# Designing a minibinder against a SUF system NifU family protein

An arginine near the start of a helix, just past a proline-containing loop, marks one end of this site on a bacterial SUF system NifU family Fe-S cluster assembly protein. The site also takes in the leucine-rich helix at the target's N-terminus. All structures and effects on binding described here came from computer modelling, and none was measured.

Target sequence: MMNDLRDLYQELILEHSRKPRNFGKLDKYDYYERGSNPLCGDQYELFIKCDDRIISDISFSGSGCAISQASASVMTDVIKGKSIKTAQDYINGFSKVITNGEPSEGLPTRLQAFAGVHNFPVRVKCAILPWRILEAVIKKIEHLKNNNS

Starting design: SRERLEELLRMLEELERLAKEGKISFRAAFLQGVKYHKEMVKHVTPKEMELYRSFKATLKRIFRRGVDND

Folding the sequences together gives this model.
């Protein structure tokens, strides 16, 4: 089967794994979280500055496979400047793209690049890891703001 | 059938044209093109591989333009 659109996506994934966007620790940040994938040893940290429910800055650090690094790089690039609500929508949509292999209308085209991992459970775990860390940060943000109101 | 594969290629090329004209976004064209690809792979055989390669080349252009316009 010509089964896949891997060659459509490969250049994007390689670009982001070799030259990740938003790599490094922020000088100023409001939130920090880390996560790892014990199956393959991927380890990442996120640094997030949040102003008025907008993720005004985001970066990541760590190491892992090409898929997880590309996922983290693209994630930070599309999430920067977005509201918490949009970030939640992107988390949910991306999870469906990589699990079902189905495109999602609400997501930037770059995130559709990861649809090909849906046939490979280990690669799905690599692709989702940075997004699970983001989700954990968002839960912190929501819980702290609810407690302060 | 080969006729259906040729039709799918023409439909994809039309999506690319509409996107280039600004009548739809490249993101929307790509999403629909992926649906056409699913049908394409159900019918393609080794005899139609050149049509399939042409289809993928067009879809790749649409994808790249969608990424650039994100």
């Amino acid at each position: 089967m010509m089964n896949d659109l891997r060659d459509l996506y490969q250049e994007l994934i390689l670009e982001h794994s070799r030259k990740p966007r938003n790599f490094g620790k922020l000088d100023k940040y409001d939130y920090y979280e880390r996560g790892s994938n014990p199956l393959c040893g991927d380890q990442y940290e996120l640094f997030i500055k949040c102003d008025d429910r907008i993720i005004s800055d985001i970066s990541f650090s760590g190491s892992g496979c090409a898929i997880s690094q590309a996922s983290a790089s693209v994630m930070t690039d599309v999430i920067k400047g977005k509201s918490i609500k949009t970030a939640q929508d992107y988390i949910n949509g991306f999870s469906k793209v990589i699990t079902n292999g189905e495109p999602s209308e609400g997501l930037p085209t770059r995130l559709q690049a990861f649809a090909g991992v849906h046939n490979f459970p280990v690669r799905v775990k690599c692709a989702i890891l940075p997004w699970r860390i983001l989700e954990a940060v968002i839960k912190k943000i929501e819980h702290l703001k609810n407690n302060n109101s | 059938s080969r006729e259906r594969l040729e039709e799918l290629l023409r439909m994809l090329e039309e999506l690319e044209r509409l996107a280039k004209e600004g009548k739809i976004s490249f993101r929307a064209a790509f999403l629909q093109g992926v649906k056409y690809h699913k049908e394409m792979v159900k019918h393609v055989t080794p005899k139609e591989m050149e049509l399939y390669r042409s289809f993928k080349a067009t879809l790749k252009r649409i994808f790249r333009r969608g990424v650039d316009n994100d």

The starting binder, 70 residues long, met the target with its second and third helices. Its F30, V34, L59 and F63 covered a patch that included target L5, L8 and Y9, while its R27 and L31 lay along the target loop from P103 to L107. Its last residue, D70, reached the arginine, target R110. Each variant was made from the best design so far and compared with it.

## L31A

L31A was predicted to be harmless but no improvement, and it was not kept. The leucine, in binder helix 2, had rested on target P103 and E105. Alanine gave up P103, retained E105 and made a backbone hydrogen bond to target Q112. Binder R27 and A28 also settled against E105, which may have offset the smaller side chain.

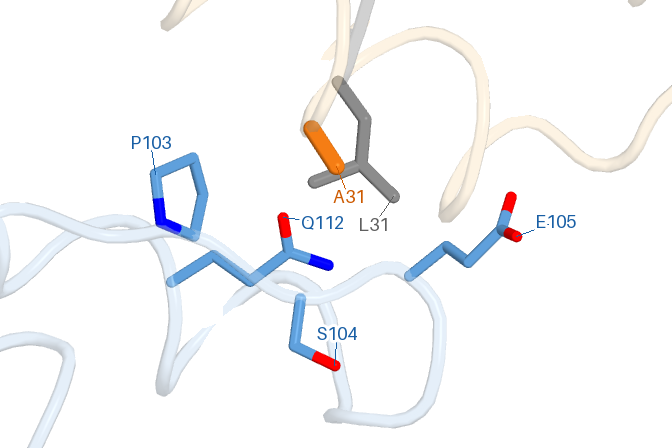
L31A near target P103, E105 and Q112, with the old side chain in gray, the new one in orange and target residues in blue. In every panel, a dashed line is a polar contact in that particular model; the text follows the consensus of the predictions, so the two can differ.

## D70T

With D70T, predicted affinity was lower. The aspartate had hydrogen bonded to the backbone of target T109 and R110 and formed a salt bridge with R110. A carboxylate suits the start of a helix, where backbone NH groups are exposed. Neutral threonine cannot supply that charge, which may be why the model found no reliable placement for this variant.

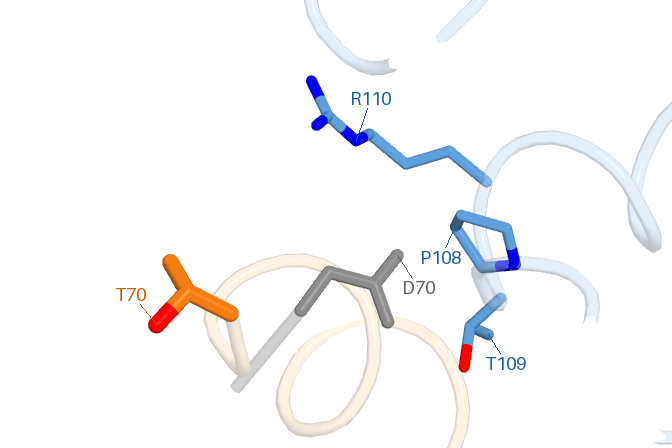
D70T beside target P108, T109 and R110.

## F30Y+F63R

F30Y+F63R made the binder much less likely to bind, by the model. Binder F30 had contacted target Y9 and Q112, and binder F63 had lain against target Y9, T109 and A113. No trustworthy complex emerged. Adding a hydroxyl and a charge to this largely nonpolar patch was probably costly, though neither change was tested alone.

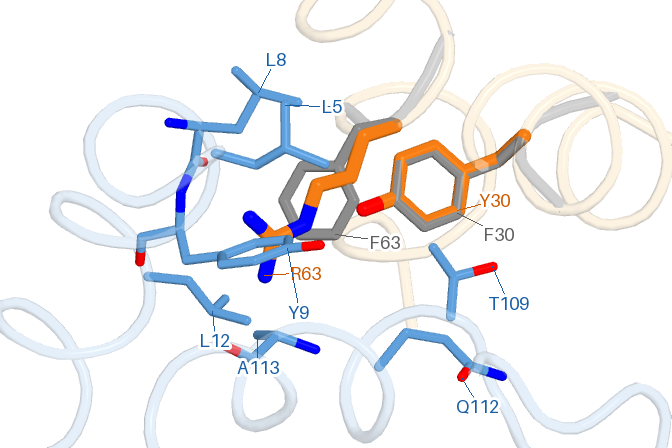
F30Y+F63R overlaid on the earlier design's pose, near target L8, Y9, T109 and Q112.

## K56M

K56M gave a better predicted binder and became the best design so far. In binder helix 3, the lysine's salt bridge to target D7 gave way to methionine packing against target D4, which binder Y52 now touched too. Exposed salt bridges often contribute little, so a flexible nonpolar chain may have fitted this helix better. The gain came even though binder R27 lost its hydrogen bond to target L107.

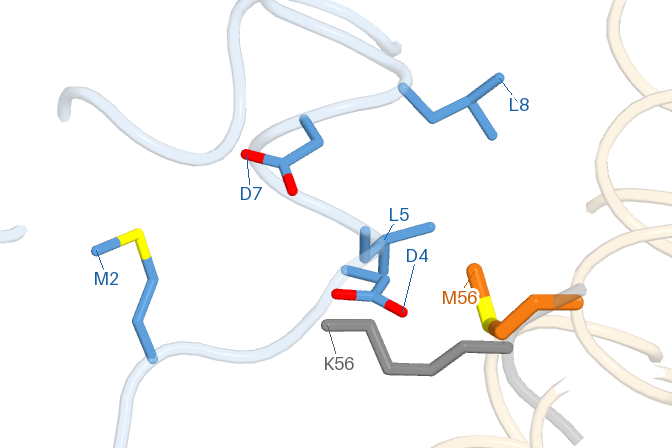
K56M beside target D4, D7 and L8.

## R27F+F63H

Predicted affinity fell sharply with R27F+F63H, and the binder could not be placed with confidence. Binder R27 had only grazed target L107 to T109, whereas binder F63 had been nestled among target L8, Y9, L12 and T109. Putting a smaller, more polar histidine among those leucines is the likelier cause, but the new ring at position 27 may have contributed.

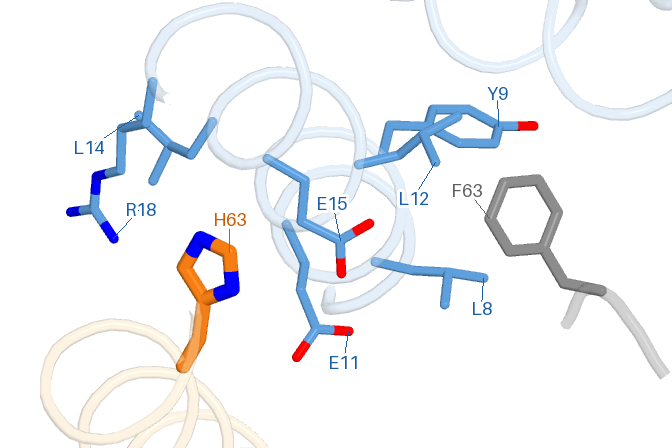
F63H overlaid on the earlier design's pose, near target L8, Y9 and L12.

## R27H+V34F+D70E

R27H+V34F+D70E was predicted to be harmful. Binder H27 hydrogen bonded to target T109, and binder F34 extended the valine's contacts with target L5 and P103 to G101, E102 and A115. Binder E70 kept the salt bridge to target R110 but lost the bond to its backbone. Both F30 and F63 of the binder left target Y9, suggesting that the added bulk or length had shifted the central packing.

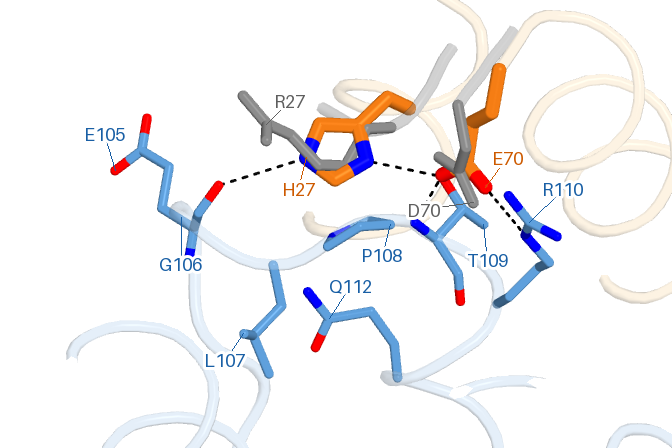
D70E and R27H near target P108, T109 and R110.

## R27H+F30P+D70K

R27H+F30P+D70K was a far poorer predicted binder, with no dependable binding geometry. Proline removed the ring that had lain on target L8 and Y9 and probably distorted binder helix 2. Lysine put a positive charge where the aspartate had paired with target R110. Either could account for the result, and the role of the histidine was unclear.

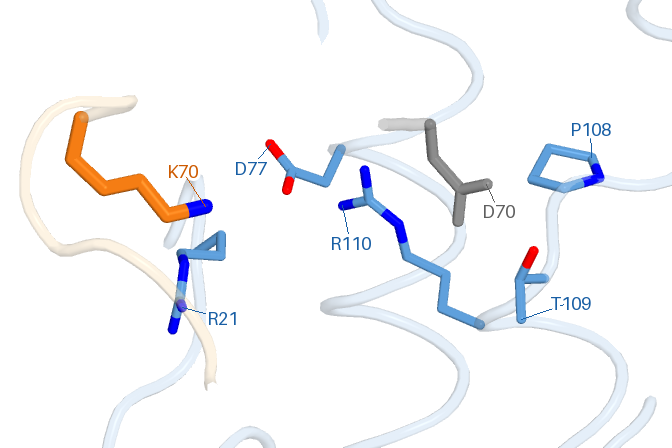
D70K overlaid on the earlier design's pose, near target P108, T109 and R110.

## L31Y+H43I+K47A

L31Y+H43I+K47A raised predicted affinity, and all three changes were carried forward. The leucine had touched target P103, E105 and Q112, while the tyrosine lay along P103, S104 and E105. A flat ring with a polar tip plausibly suits this exposed, proline-containing loop. Binder R27 also gained a hydrogen bond to the backbone of target G106, although salt bridges to target E11 and E15 disappeared. Binder positions 43 and 47 had no consistent target contact before or after, but indirect effects from them could not be excluded.

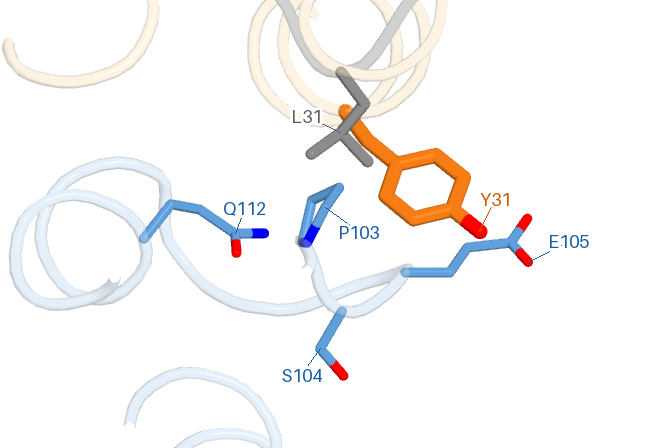
L31Y beside target P103, S104 and E105.

## Y31Q+V44A

By the model, Y31Q+V44A was less likely to bind. Binder Q31 still touched target P103 and added a hydrogen bond to the S104 backbone, but it no longer lay against E105. In the binder loop, the alanine contacted target M2 where the valine had contacted M1. The new hydrogen bond may not have made up for the nonpolar surface removed at the two positions.

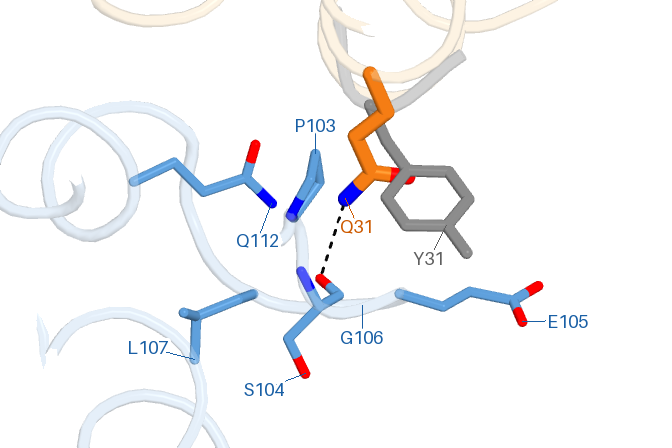
Y31Q beside target P103, S104, E105 and Q112.

## R27L+M49V

R27L+M49V was predicted to be very harmful. Binder R27 had run along target G106 to P108, hydrogen bonding to G106, while the leucine touched only T109. Binder position 49 went from brushing target M2 to packing on M1, and binder Y31 lost target S104. The hold on the loop appeared to have shifted, but these contacts did not explain so large a drop.

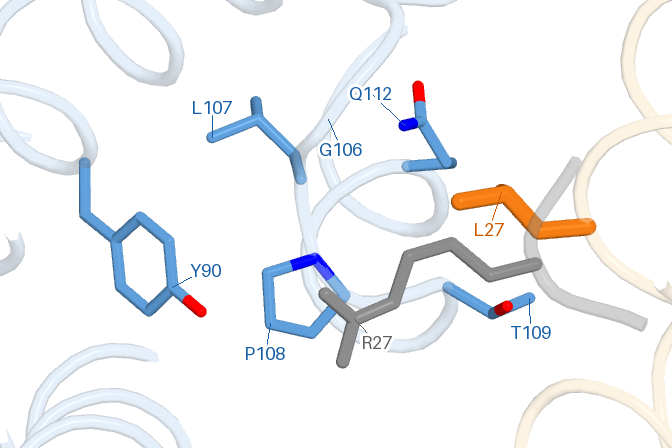
R27L near target G106, L107, P108 and T109.

## L5A+R27S

L5A+R27S had higher predicted affinity and became the best design so far. Binder position 5, in helix 1, made no lasting target contact with either side chain. Serine gave up the arginine's bond to target G106 and only skimmed L107 and T109, while binder V41 gained contact with target M2. The arginine's contacts were evidently dispensable. A small polar residue may have let the helices seat better, although the benefit could not be assigned to either change.

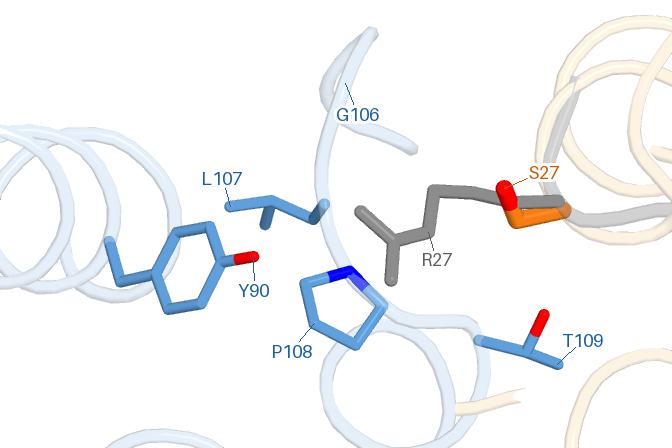
R27S near target G106, L107 and T109.

## F26Q

F26Q lowered predicted affinity. Both side chains made only glancing contact with target T109, and binder F63 even gained target A113, so the interface offered no explanation. The phenylalanine may have supported the binder's own fold.

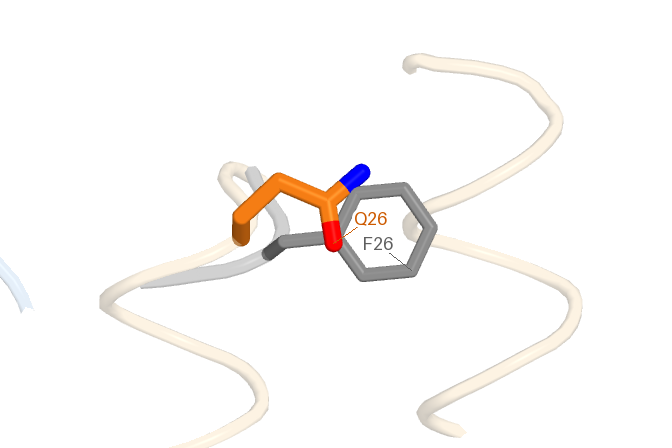
F26Q, with no target residue close enough to be drawn.

## K35I+K60F+D70Y

The model rated K35I+K60F+D70Y much less likely to bind and gave it no convincing pose. Binder K35 had been at the fringe of target P103, and binder K60 had rested on target L8. Tyrosine at binder position 70 removed the carboxylate facing target T109 and R110. That fitted the earlier results at this position, though the other changes may have added to the loss.

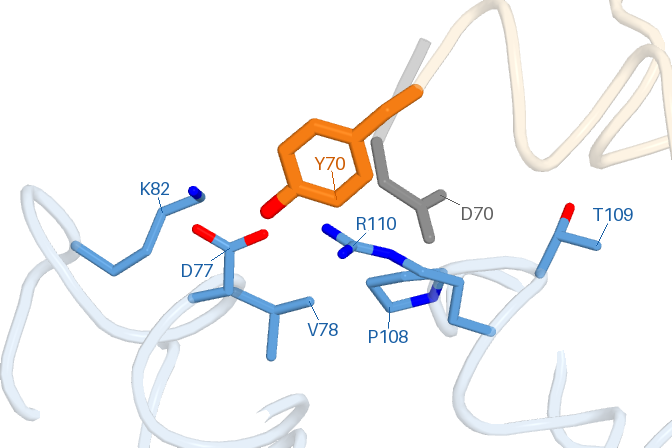
D70Y near target P108, T109 and R110.

## M11R

M11R left predicted affinity about the same and was not adopted. Neither side chain at this position in binder helix 1 consistently reached the target, so the added charge probably had little to act on.

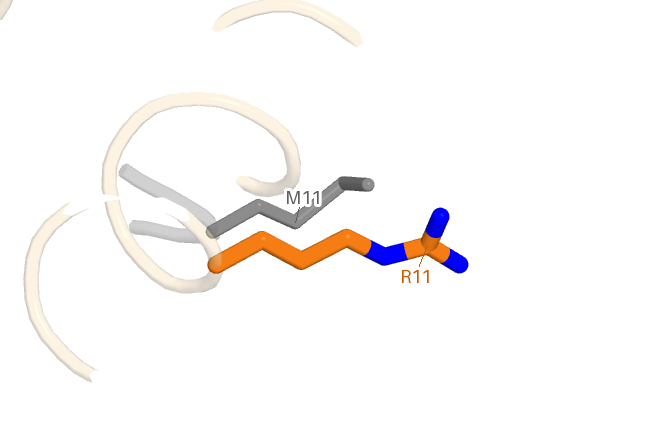
M11R, with no target residue near enough to be shown.

## K38N+D70A

K38N+D70A produced a much poorer predicted binder. Binder N38 barely reached target E102, which had been the lysine's salt bridge partner. Binder A70 lost both the backbone hydrogen bonds and the salt bridge at target T109 and R110. Removing both charge pairs probably outweighed the new contacts of binder M49 and Y52 with target M2.

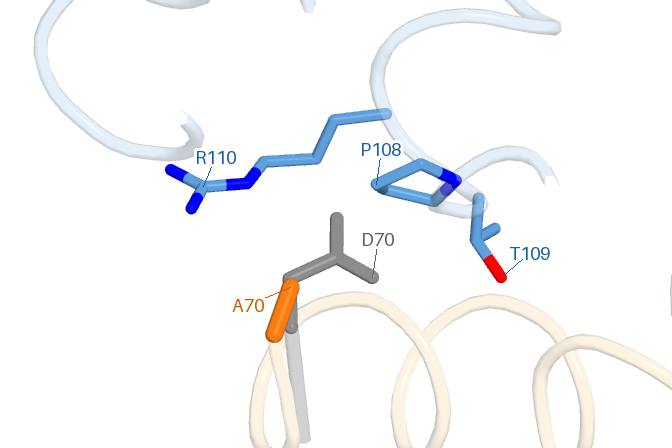
D70A beside target P108, T109 and R110.

## S27V+M56K+V67A

Predicted affinity was lower for S27V+M56K+V67A. Binder V27 remained as peripheral as the serine. Binder K56 restored the salt bridge to target D7 and bonded to the D4 backbone in place of the methionine's packing. Binder A67 kept target R110 but lost L12, and binder F30 left target Y9. The result agreed with the earlier preference for methionine, though the smaller residue at 67 could also have mattered.

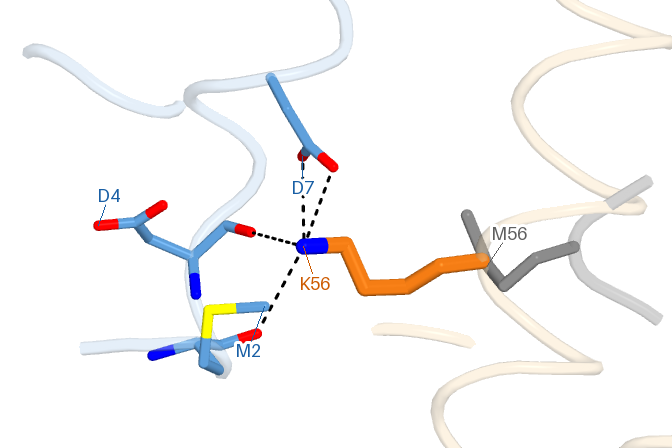
M56K beside target M2, D4 and D7.

## The final design

The best design overall combined L5A+R27S+L31Y+H43I+K47A+K56M. It was a far better predicted binder than the starting design, and its interface was modelled with confidence.

Final design: SRERAEELLRMLEELERLAKEGKISFSAAFYQGVKYHKEMVKIVTPAEMELYRSFMATLKRIFRRGVDND

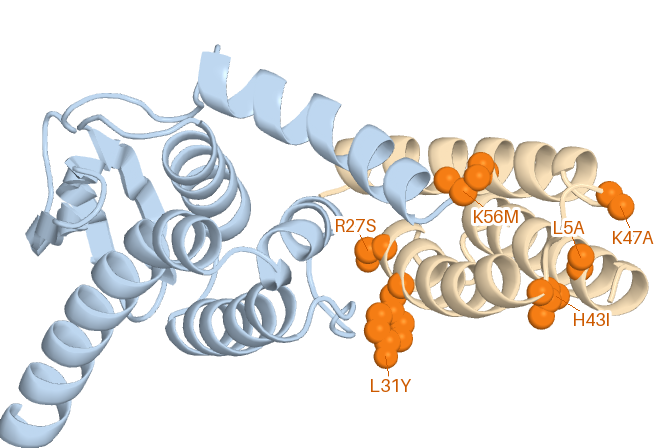
The whole final complex, with the target in pale blue, the binder in pale orange and side chains that differ from the start as orange spheres.

## What this target wants from a binder

The predictions favored a nonpolar center, with binder F30 and F63 against target Y9 and T109, and binder F63 and V67 against target L12. At the edge, they favored aspartate at binder position 70, matching both the backbone and the charge at target T109 and R110. Every variant that replaced it fared worse, including one with glutamate, although only threonine was tested alone.

Methionine at binder position 56 was preferred to lysine beside target D4. The best design also placed Y31 along the target's P103 to E105 loop, paired K38 with target E102 and had a small serine at 27. Support for these came from combined changes.

The predictions argued against polar or charged replacements for binder F30 and F63, proline within helix 2, and glutamine in place of F26. Added hydrogen bonds or salt bridges did not rescue variants that gave up nonpolar packing.